The surface this antibody Fv covers on fatty acid-binding protein 5 is a helical stretch and the loops beside it, where hydrophobic side chains lie among lysines and an arginine.

Here is the target: MASLKDLEGKWRLMESHGFEEYMKELGVGLALRKMAAMAKPDCIITCDGNNITVKTESTVKTTVFSCNLGEKFDETTADGRKTETVCTFQDGALVQHQQWDGKESTITRKLKDGKMIVECVMNNATCTRVYEKVQ

And here is the starting binder: VH: QVQLVQSGAEVKKPGASVKVSCKASGYTSTNAYIHWVRQAPGQGLEWMGYIGVGASDIEYNQKFKDRVTMTRDTSTSTVYMELSSLRSEDTAVYYCARWILLDGSIDYWGQGTLVTVSS VL: DVVMTQSPLSLPVTLGQPASISCRSSQSLDNGLIGNFLHWFQQRPGQSPRRLIYKASNLDSGVPDRFSGSGSGTDFTLKISRVEAEDVGVYYCSQDYSDAITFGGGTKVEIK

In silico complex, binder last:
Amino acid sequence: MASLKDLEGKWRLMESHGFEEYMKELGVGLALRKMAAMAKPDCIITCDGNNITVKTESTVKTTVFSCNLGEKFDETTADGRKTETVCTFQDGALVQHQQWDGKESTITRKLKDGKMIVECVMNNATCTRVYEKVQ
Amino acid sequence: QVQLVQSGAEVKKPGASVKVSCKASGYTSTNAYIHWVRQAPGQGLEWMGYIGVGASDIEYNQKFKDRVTMTRDTSTSTVYMELSSLRSEDTAVYYCARWILLDGSIDYWGQGTLVTVSS
Amino acid sequence: DVVMTQSPLSLPVTLGQPASISCRSSQSLDNGLIGNFLHWFQQRPGQSPRRLIYKASNLDSGVPDRFSGSGSGTDFTLKISRVEAEDVGVYYCSQDYSDAITFGGGTKVEIK
Repeated sequence: MASLKDLEGKWRLMESHGFEEYMKELGVGLALRKMAAMAKPDCIITCDGNNITVKTESTVKTTVFSCNLGEKFDETTADGRKTETVCTFQDGALVQHQQWDGKESTITRKLKDGKMIVECVMNNATCTRVYEKVQ
Repeated sequence: QVQLVQSGAEVKKPGASVKVSCKASGYTSTNAYIHWVRQAPGQGLEWMGYIGVGASDIEYNQKFKDRVTMTRDTSTSTVYMELSSLRSEDTAVYYCARWILLDGSIDYWGQGTLVTVSS
Repeated sequence: DVVMTQSPLSLPVTLGQPASISCRSSQSLDNGLIGNFLHWFQQRPGQSPRRLIYKASNLDSGVPDRFSGSGSGTDFTLKISRVEAEDVGVYYCSQDYSDAITFGGGTKVEIK
């Protein structure tokens, strides 16, 4: 079973399924959905004990957050939402739970067959994005 | 030169349907998004939806979603907007408009098609 | 839906004088990296709308430089430095930041 340390590193997006549908459920407009769908971001994860930093770099937006596992923090998402977010490590996965305006979304990152599988869920929309390790 | 040429004016009775065409010419993009926007007499602009590259790349304004259908014929560079169950308040000029990704905006409008719904 | 509020609704102007039109959105239209998804269109009497400005401040090709756009986030302004007779018409702001395009109610520019 993977540990949090196994998610550490630089990851590059290789596959994306359902991302536009997820972004549409979030309320993201046509321009941003199309630009984001064409992007191939890198995700950089670093861990220092219970502190994690997740940086996502793309031609559309660069975002960074740092937090301690289990502790609520304020996040500004790539699409401009201001969320209350909690990250936990559960069943081999880093789970990022976002809440805003009575709504919620969950982003789950886990290792499978040497790849990082990212699942994004809001309501009935589910997105799967597959990243491969760069270095 | 970019052109969006729409079909001619139509007069319909309440309860009927209308299908407006929009033929694109003068640019080589095969992936253009076409939006439909209507304007009732003396009123502002109301977005109805868009149709994009693939048949499933379609979005409708919730107000019209049960009555509007947009289709595309790529062999003729033509898109269609069909509005069913017409009412008198559907009397309007219907515009097709090109949306381009680079600008993130509608950049060119067709000449408009007047649809009059009267008994 | 994002509500777009324009003011004034009617703007009588003297030829050669400046004009200013305000547009406000109910939420921010700013992406941060790629700009503000706020656009301006002109509709002359009896004609289709014509794009003037896209992403708040980019002047469209063929639009005279007496037109300019400014603003960010929720507050935007279209300015005409010296109004000419051909500028008569209705001006609309629009946003496509959200999943549905919405337009302002329009500002009618007339020569007084």

Numbering runs sequentially along each chain, without an antibody scheme. Every structure and verdict I describe comes from prediction, with no experiment behind it.

At the outset, the heavy chain meets target L30 and A31 and the basic K24, R33 and K34. The light chain covers A31, L32 and M35 and reaches the loops around G29, V60 and D79. We compare each variant with the template, meaning the best design so far.

We begin in light CDR1, with N to Y at position 31. The asparagine rests against target L32, and its backbone hydrogen-bonds to K61. With this substitution, the modelled complex seems more tightly bound. The tyrosine loses that bond but packs against both L32 and K61, so a broad ring probably helps by spanning helix and strand. This becomes the template.

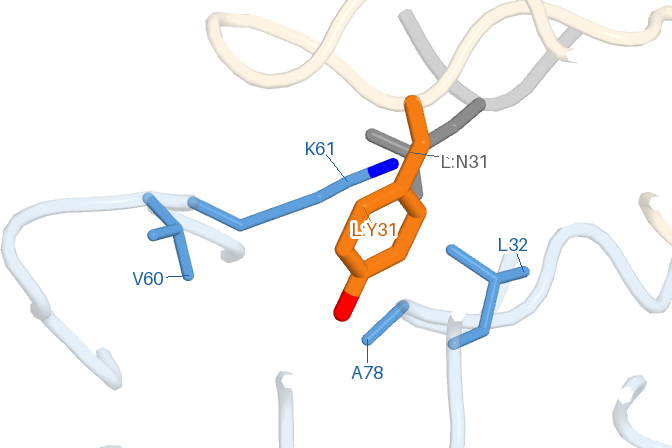
Light N to Y at position 31, with the old side chain gray, the new one orange, and target L32, V60, K61 and A78 blue. In every panel, a dashed line is a polar contact in that particular model; the description keeps to bonds found in a majority of the models.

In light CDR3, we try D to S at position 99. The aspartate lies against target G27, bonded backbone to backbone. Where this change is made, predicted affinity climbs. Serine keeps those contacts and adds a hydrogen bond to the G27 backbone, which may suit a small hydroxyl better than a carboxylate. Heavy D57 also trades its salt bridge with target K34 for bridges with K24 and R33. We carry the serine forward.

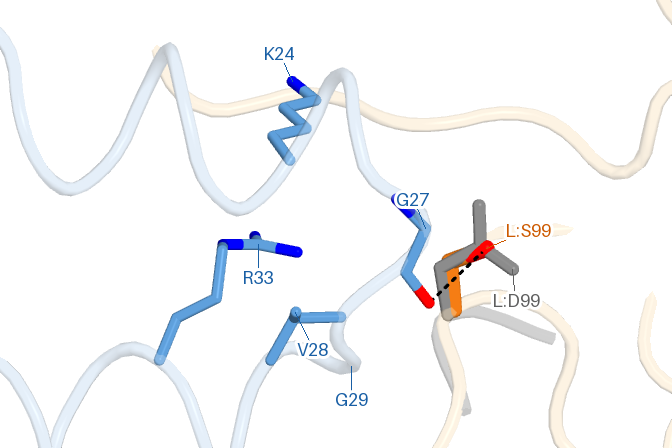
Light D to S at position 99, with target K24, G27, V28, G29 and R33.

Nearby, take Y to H at light position 97. This tyrosine touches target L32 and D79, hydrogen-bonds to the D79 backbone, and pairs its own backbone with G29. The computed verdict is that the change destabilizes binding. Histidine holds on to G29 and L32 but loses D79, presumably because it is too short. The tyrosine stays.

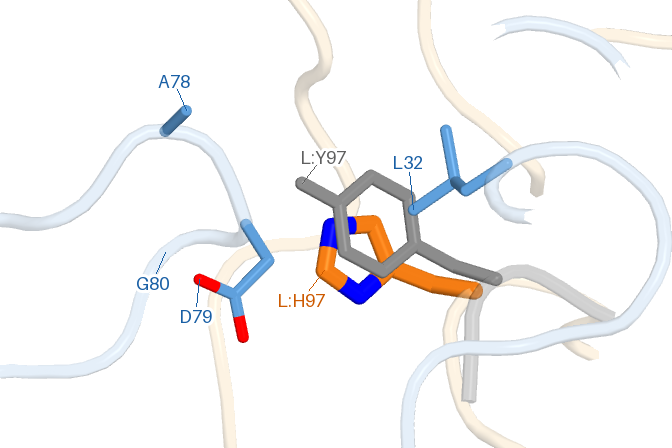
Light Y to H at position 97, with target L32, A78, D79 and G80.

The next variant pairs two light substitutions, I to L at position 34 and Y to N at position 97. The isoleucine sits against target M35 and V60, while the tyrosine links G29, L32 and D79. The prediction is an impaired binder. Leucine preserves the isoleucine's contacts, but asparagine retains only the backbone bond to G29. The histidine result makes me suspect position 97, though the pair cannot be separated. We keep neither.

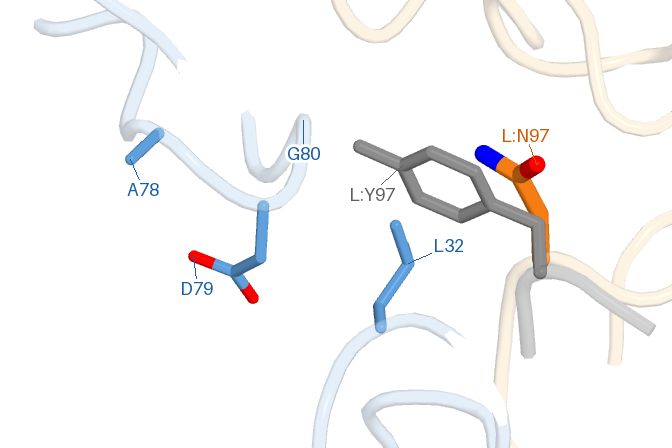
Light Y to N at position 97, with target L32, A78, D79 and G80.

Back in light CDR1, consider L to K at position 33, where the leucine makes a backbone-to-backbone bond with target V60. This leaves us a stronger binder, as modelled. Lysine keeps the bond and also packs against V60. No salt bridge appears, so its long hydrocarbon stem may be what counts. Light S99 loses its extra bond to G27, but the lysine joins the template.

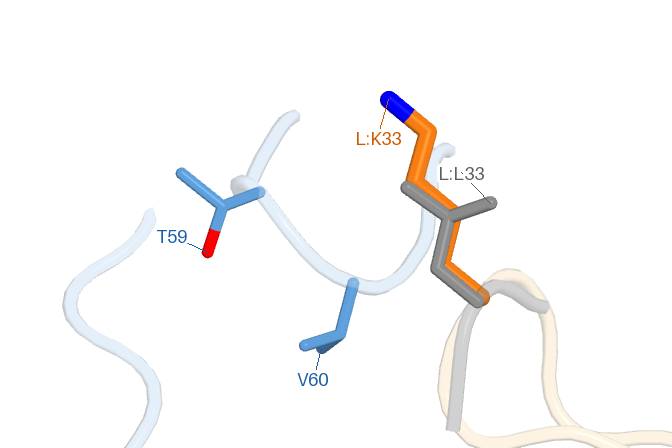
Light L to K at position 33, with target T59 and V60.

Now we combine Y to D at light position 31 with D to N at light position 96. In the template, the tyrosine contacts target L32, A36, K61 and A78, while the aspartate only grazes G29, A31 and L32. Predicted target binding is greatly diminished. D31 keeps L32 and a backbone bond to K61, and N96 skims G29 and A31. Losing the ring's broad coverage is a plausible cause, but either substitution could contribute. Both are set aside.

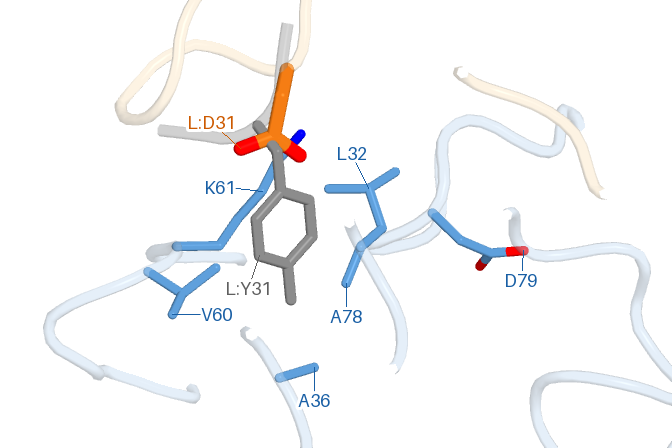
Light Y to D at position 31, with target L32, A36, V60, K61, A78 and D79.

What about D to S at light position 96, on its own? Again, the aspartate makes only glancing contact with target G29, A31 and L32. With serine there, the computed complex seems more loosely bound. Serine just brushes G29, and heavy D57 loses its bridges to target K24 and R33. The local contacts explain little, though the aspartate might support the loop's shape. It remains in place.

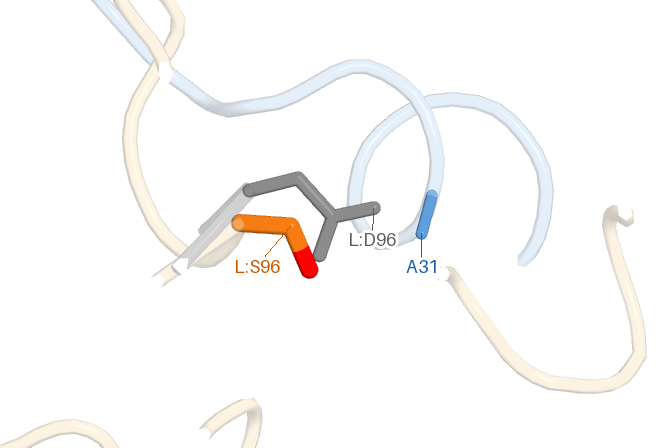
Light D to S at position 96, with target A31.

Over in heavy CDR1, we make Y to T at position 33. The tyrosine lies against target L30 and K34 and hydrogen-bonds to that lysine. Here the predicted affinity falls sharply. Threonine scarcely reaches L30 and misses K34 altogether, which suggests the site needs both the ring's surface and a hydroxyl held far from the backbone. The template is unchanged.

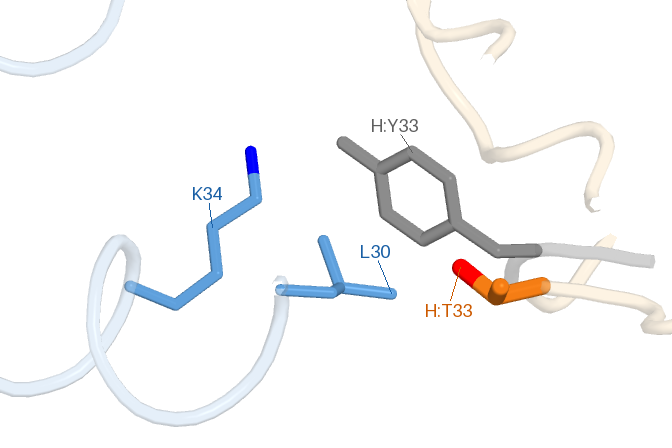
Heavy Y to T at position 33, with target L30 and K34.

Next comes G to W at light position 32, where the glycine is only just in contact with target V60 and K61. The modelled effect on binding is destabilizing. Tryptophan does pack against both, but neighboring light Y31 loses target A36. Perhaps the bulk displaces that tyrosine, or the loop needs glycine's flexibility. We stay with glycine.

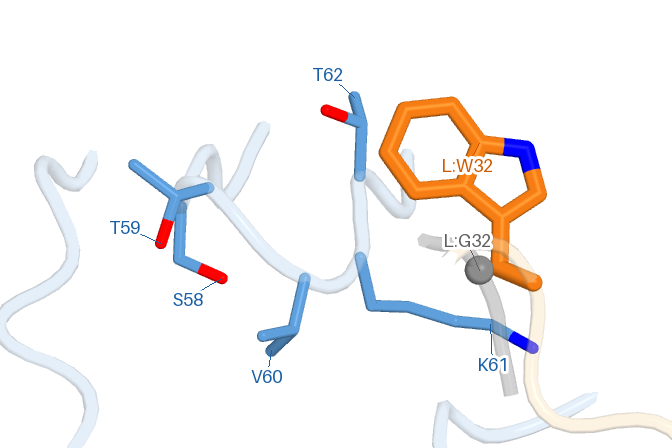
Light G to W at position 32, with target S58, T59, V60, K61 and T62.

We return to light position 31 for Y to L, replacing the ring that meets target L32, A36, K61 and A78. This variant is predicted to be a badly impaired binder. Leucine touches only L32, and heavy D57 again loses its bridges to target K24 and R33. Hydrophobicity alone apparently cannot replace the tyrosine's reach and flat shape, so we retain Y31.

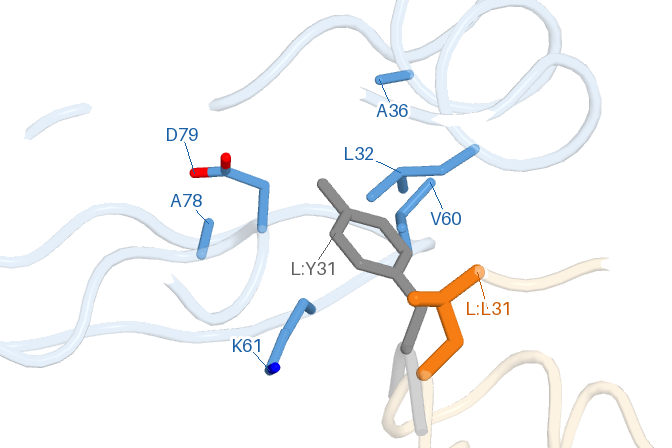
Light Y to L at position 31, with target L32, A36, V60, K61, A78 and D79.

Now one substitution in each chain: W to F at heavy position 99, and A to G at light position 56. The tryptophan, in CDR3, sits on target L30, A31 and K34, while the alanine, in CDR2, has no lasting contact. Together they give a binder expected to be stronger. Phenylalanine covers L30 and A31 without K34, and glycine stays clear of the target. The smaller ring might fit more comfortably, but the contacts do not explain the gain, and neither change can be credited alone. Both enter the template.

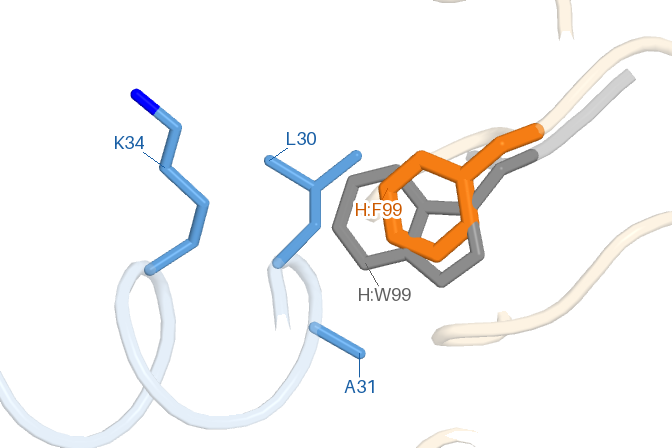
Heavy W to F at position 99, with target L30, A31 and K34.

In heavy CDR2, we try I to Q at position 58, whose backbone hydrogen-bonds to target K24. Computed target binding is essentially preserved. Glutamine makes the same bond, as seems reasonable for a contact that needs no side chain. The template keeps its isoleucine.

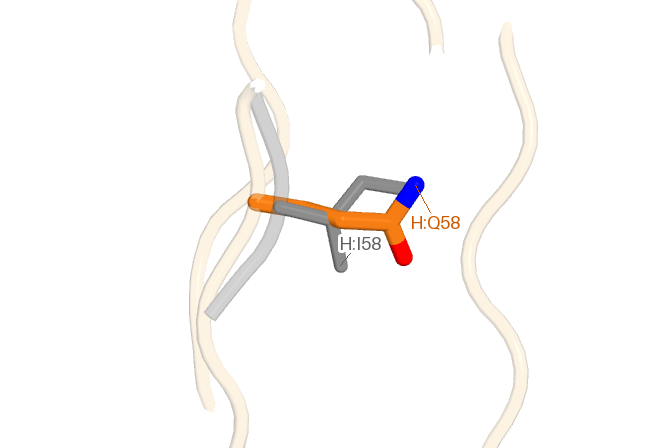
Heavy I to Q at position 58, with no target residue near enough to be drawn.

Consider Y to K at heavy position 33, replacing the ring that covers target L30 and K34 and bonds to the latter. With this substitution, the modelled complex seems far more loosely bound. Lysine touches L30 but loses K34, and heavy F99 comes away from target L30 and A31. Like threonine, it lacks the ring, and its charge may also repel K34. We keep the tyrosine.

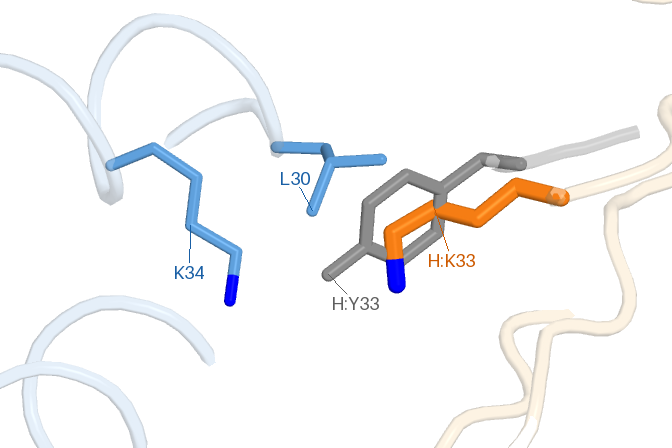
Heavy Y to K at position 33, with target L30 and K34.

Then we make Y to A at light position 31, where the tyrosine now contacts target L32, A36 and K61. Predicted affinity slips. Alanine merely grazes L32 and V60, and light Y97 loses its bond to the target's D79 backbone. This again points to the ring's coverage, although the contacts do not say why alanine costs less than leucine. The template stands.

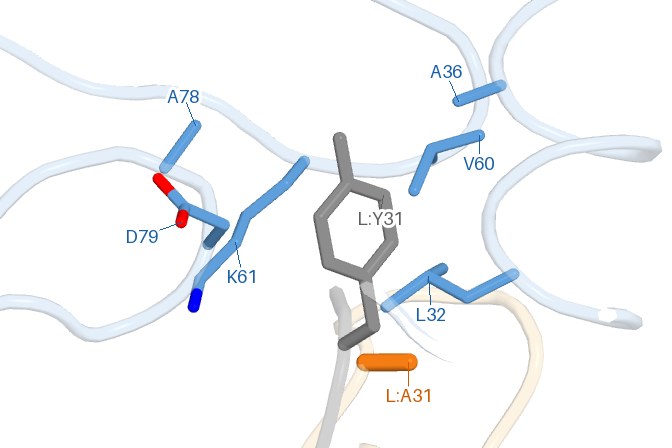
Light Y to A at position 31, with target L32, A36, V60, K61, A78 and D79.

So the best design carries heavy F99 with light Y31, K33, G56 and S99. Its interface is confidently modelled, and it is predicted to bind far better than the start.

Here is its sequence: VH: QVQLVQSGAEVKKPGASVKVSCKASGYTSTNAYIHWVRQAPGQGLEWMGYIGVGASDIEYNQKFKDRVTMTRDTSTSTVYMELSSLRSEDTAVYYCARFILLDGSIDYWGQGTLVTVSS VL: DVVMTQSPLSLPVTLGQPASISCRSSQSLDYGKIGNFLHWFQQRPGQSPRRLIYKGSNLDSGVPDRFSGSGSGTDFTLKISRVEAEDVGVYYCSQDYSSAITFGGGTKVEIK

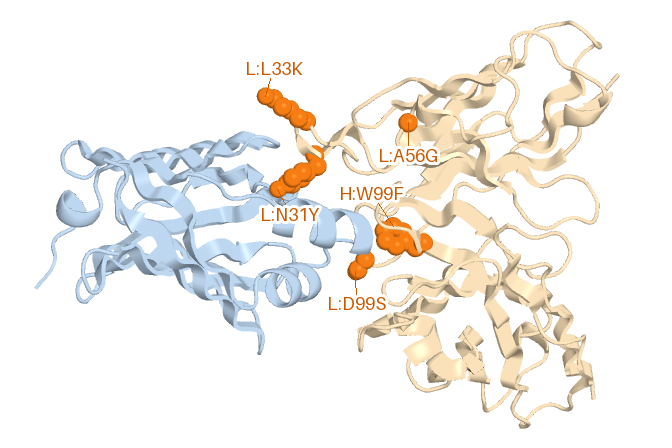
The whole final complex, with the target pale blue, the binder pale orange, and side chains that differ from the start as orange spheres.

What, then, does this target want? The predictions favor tyrosine at three places: heavy 33 over target L30 and K34, light 31 across L32, A36 and K61, and light 97 reaching from L32 to the D79 backbone. Around them, the best model lays heavy F99 and Y50 and light I34 and F37 on the hydrophobic helical face, while the acidic heavy D57 and E59 meet target K24 and R33.

At the edges, the predictions favor a small serine at light 99 beside target G27 and a long lysine at light 33 along V60. They argue against giving up those three tyrosine rings, putting positive charge at heavy 33, crowding light 32, or discarding light D96 just because it makes so little contact.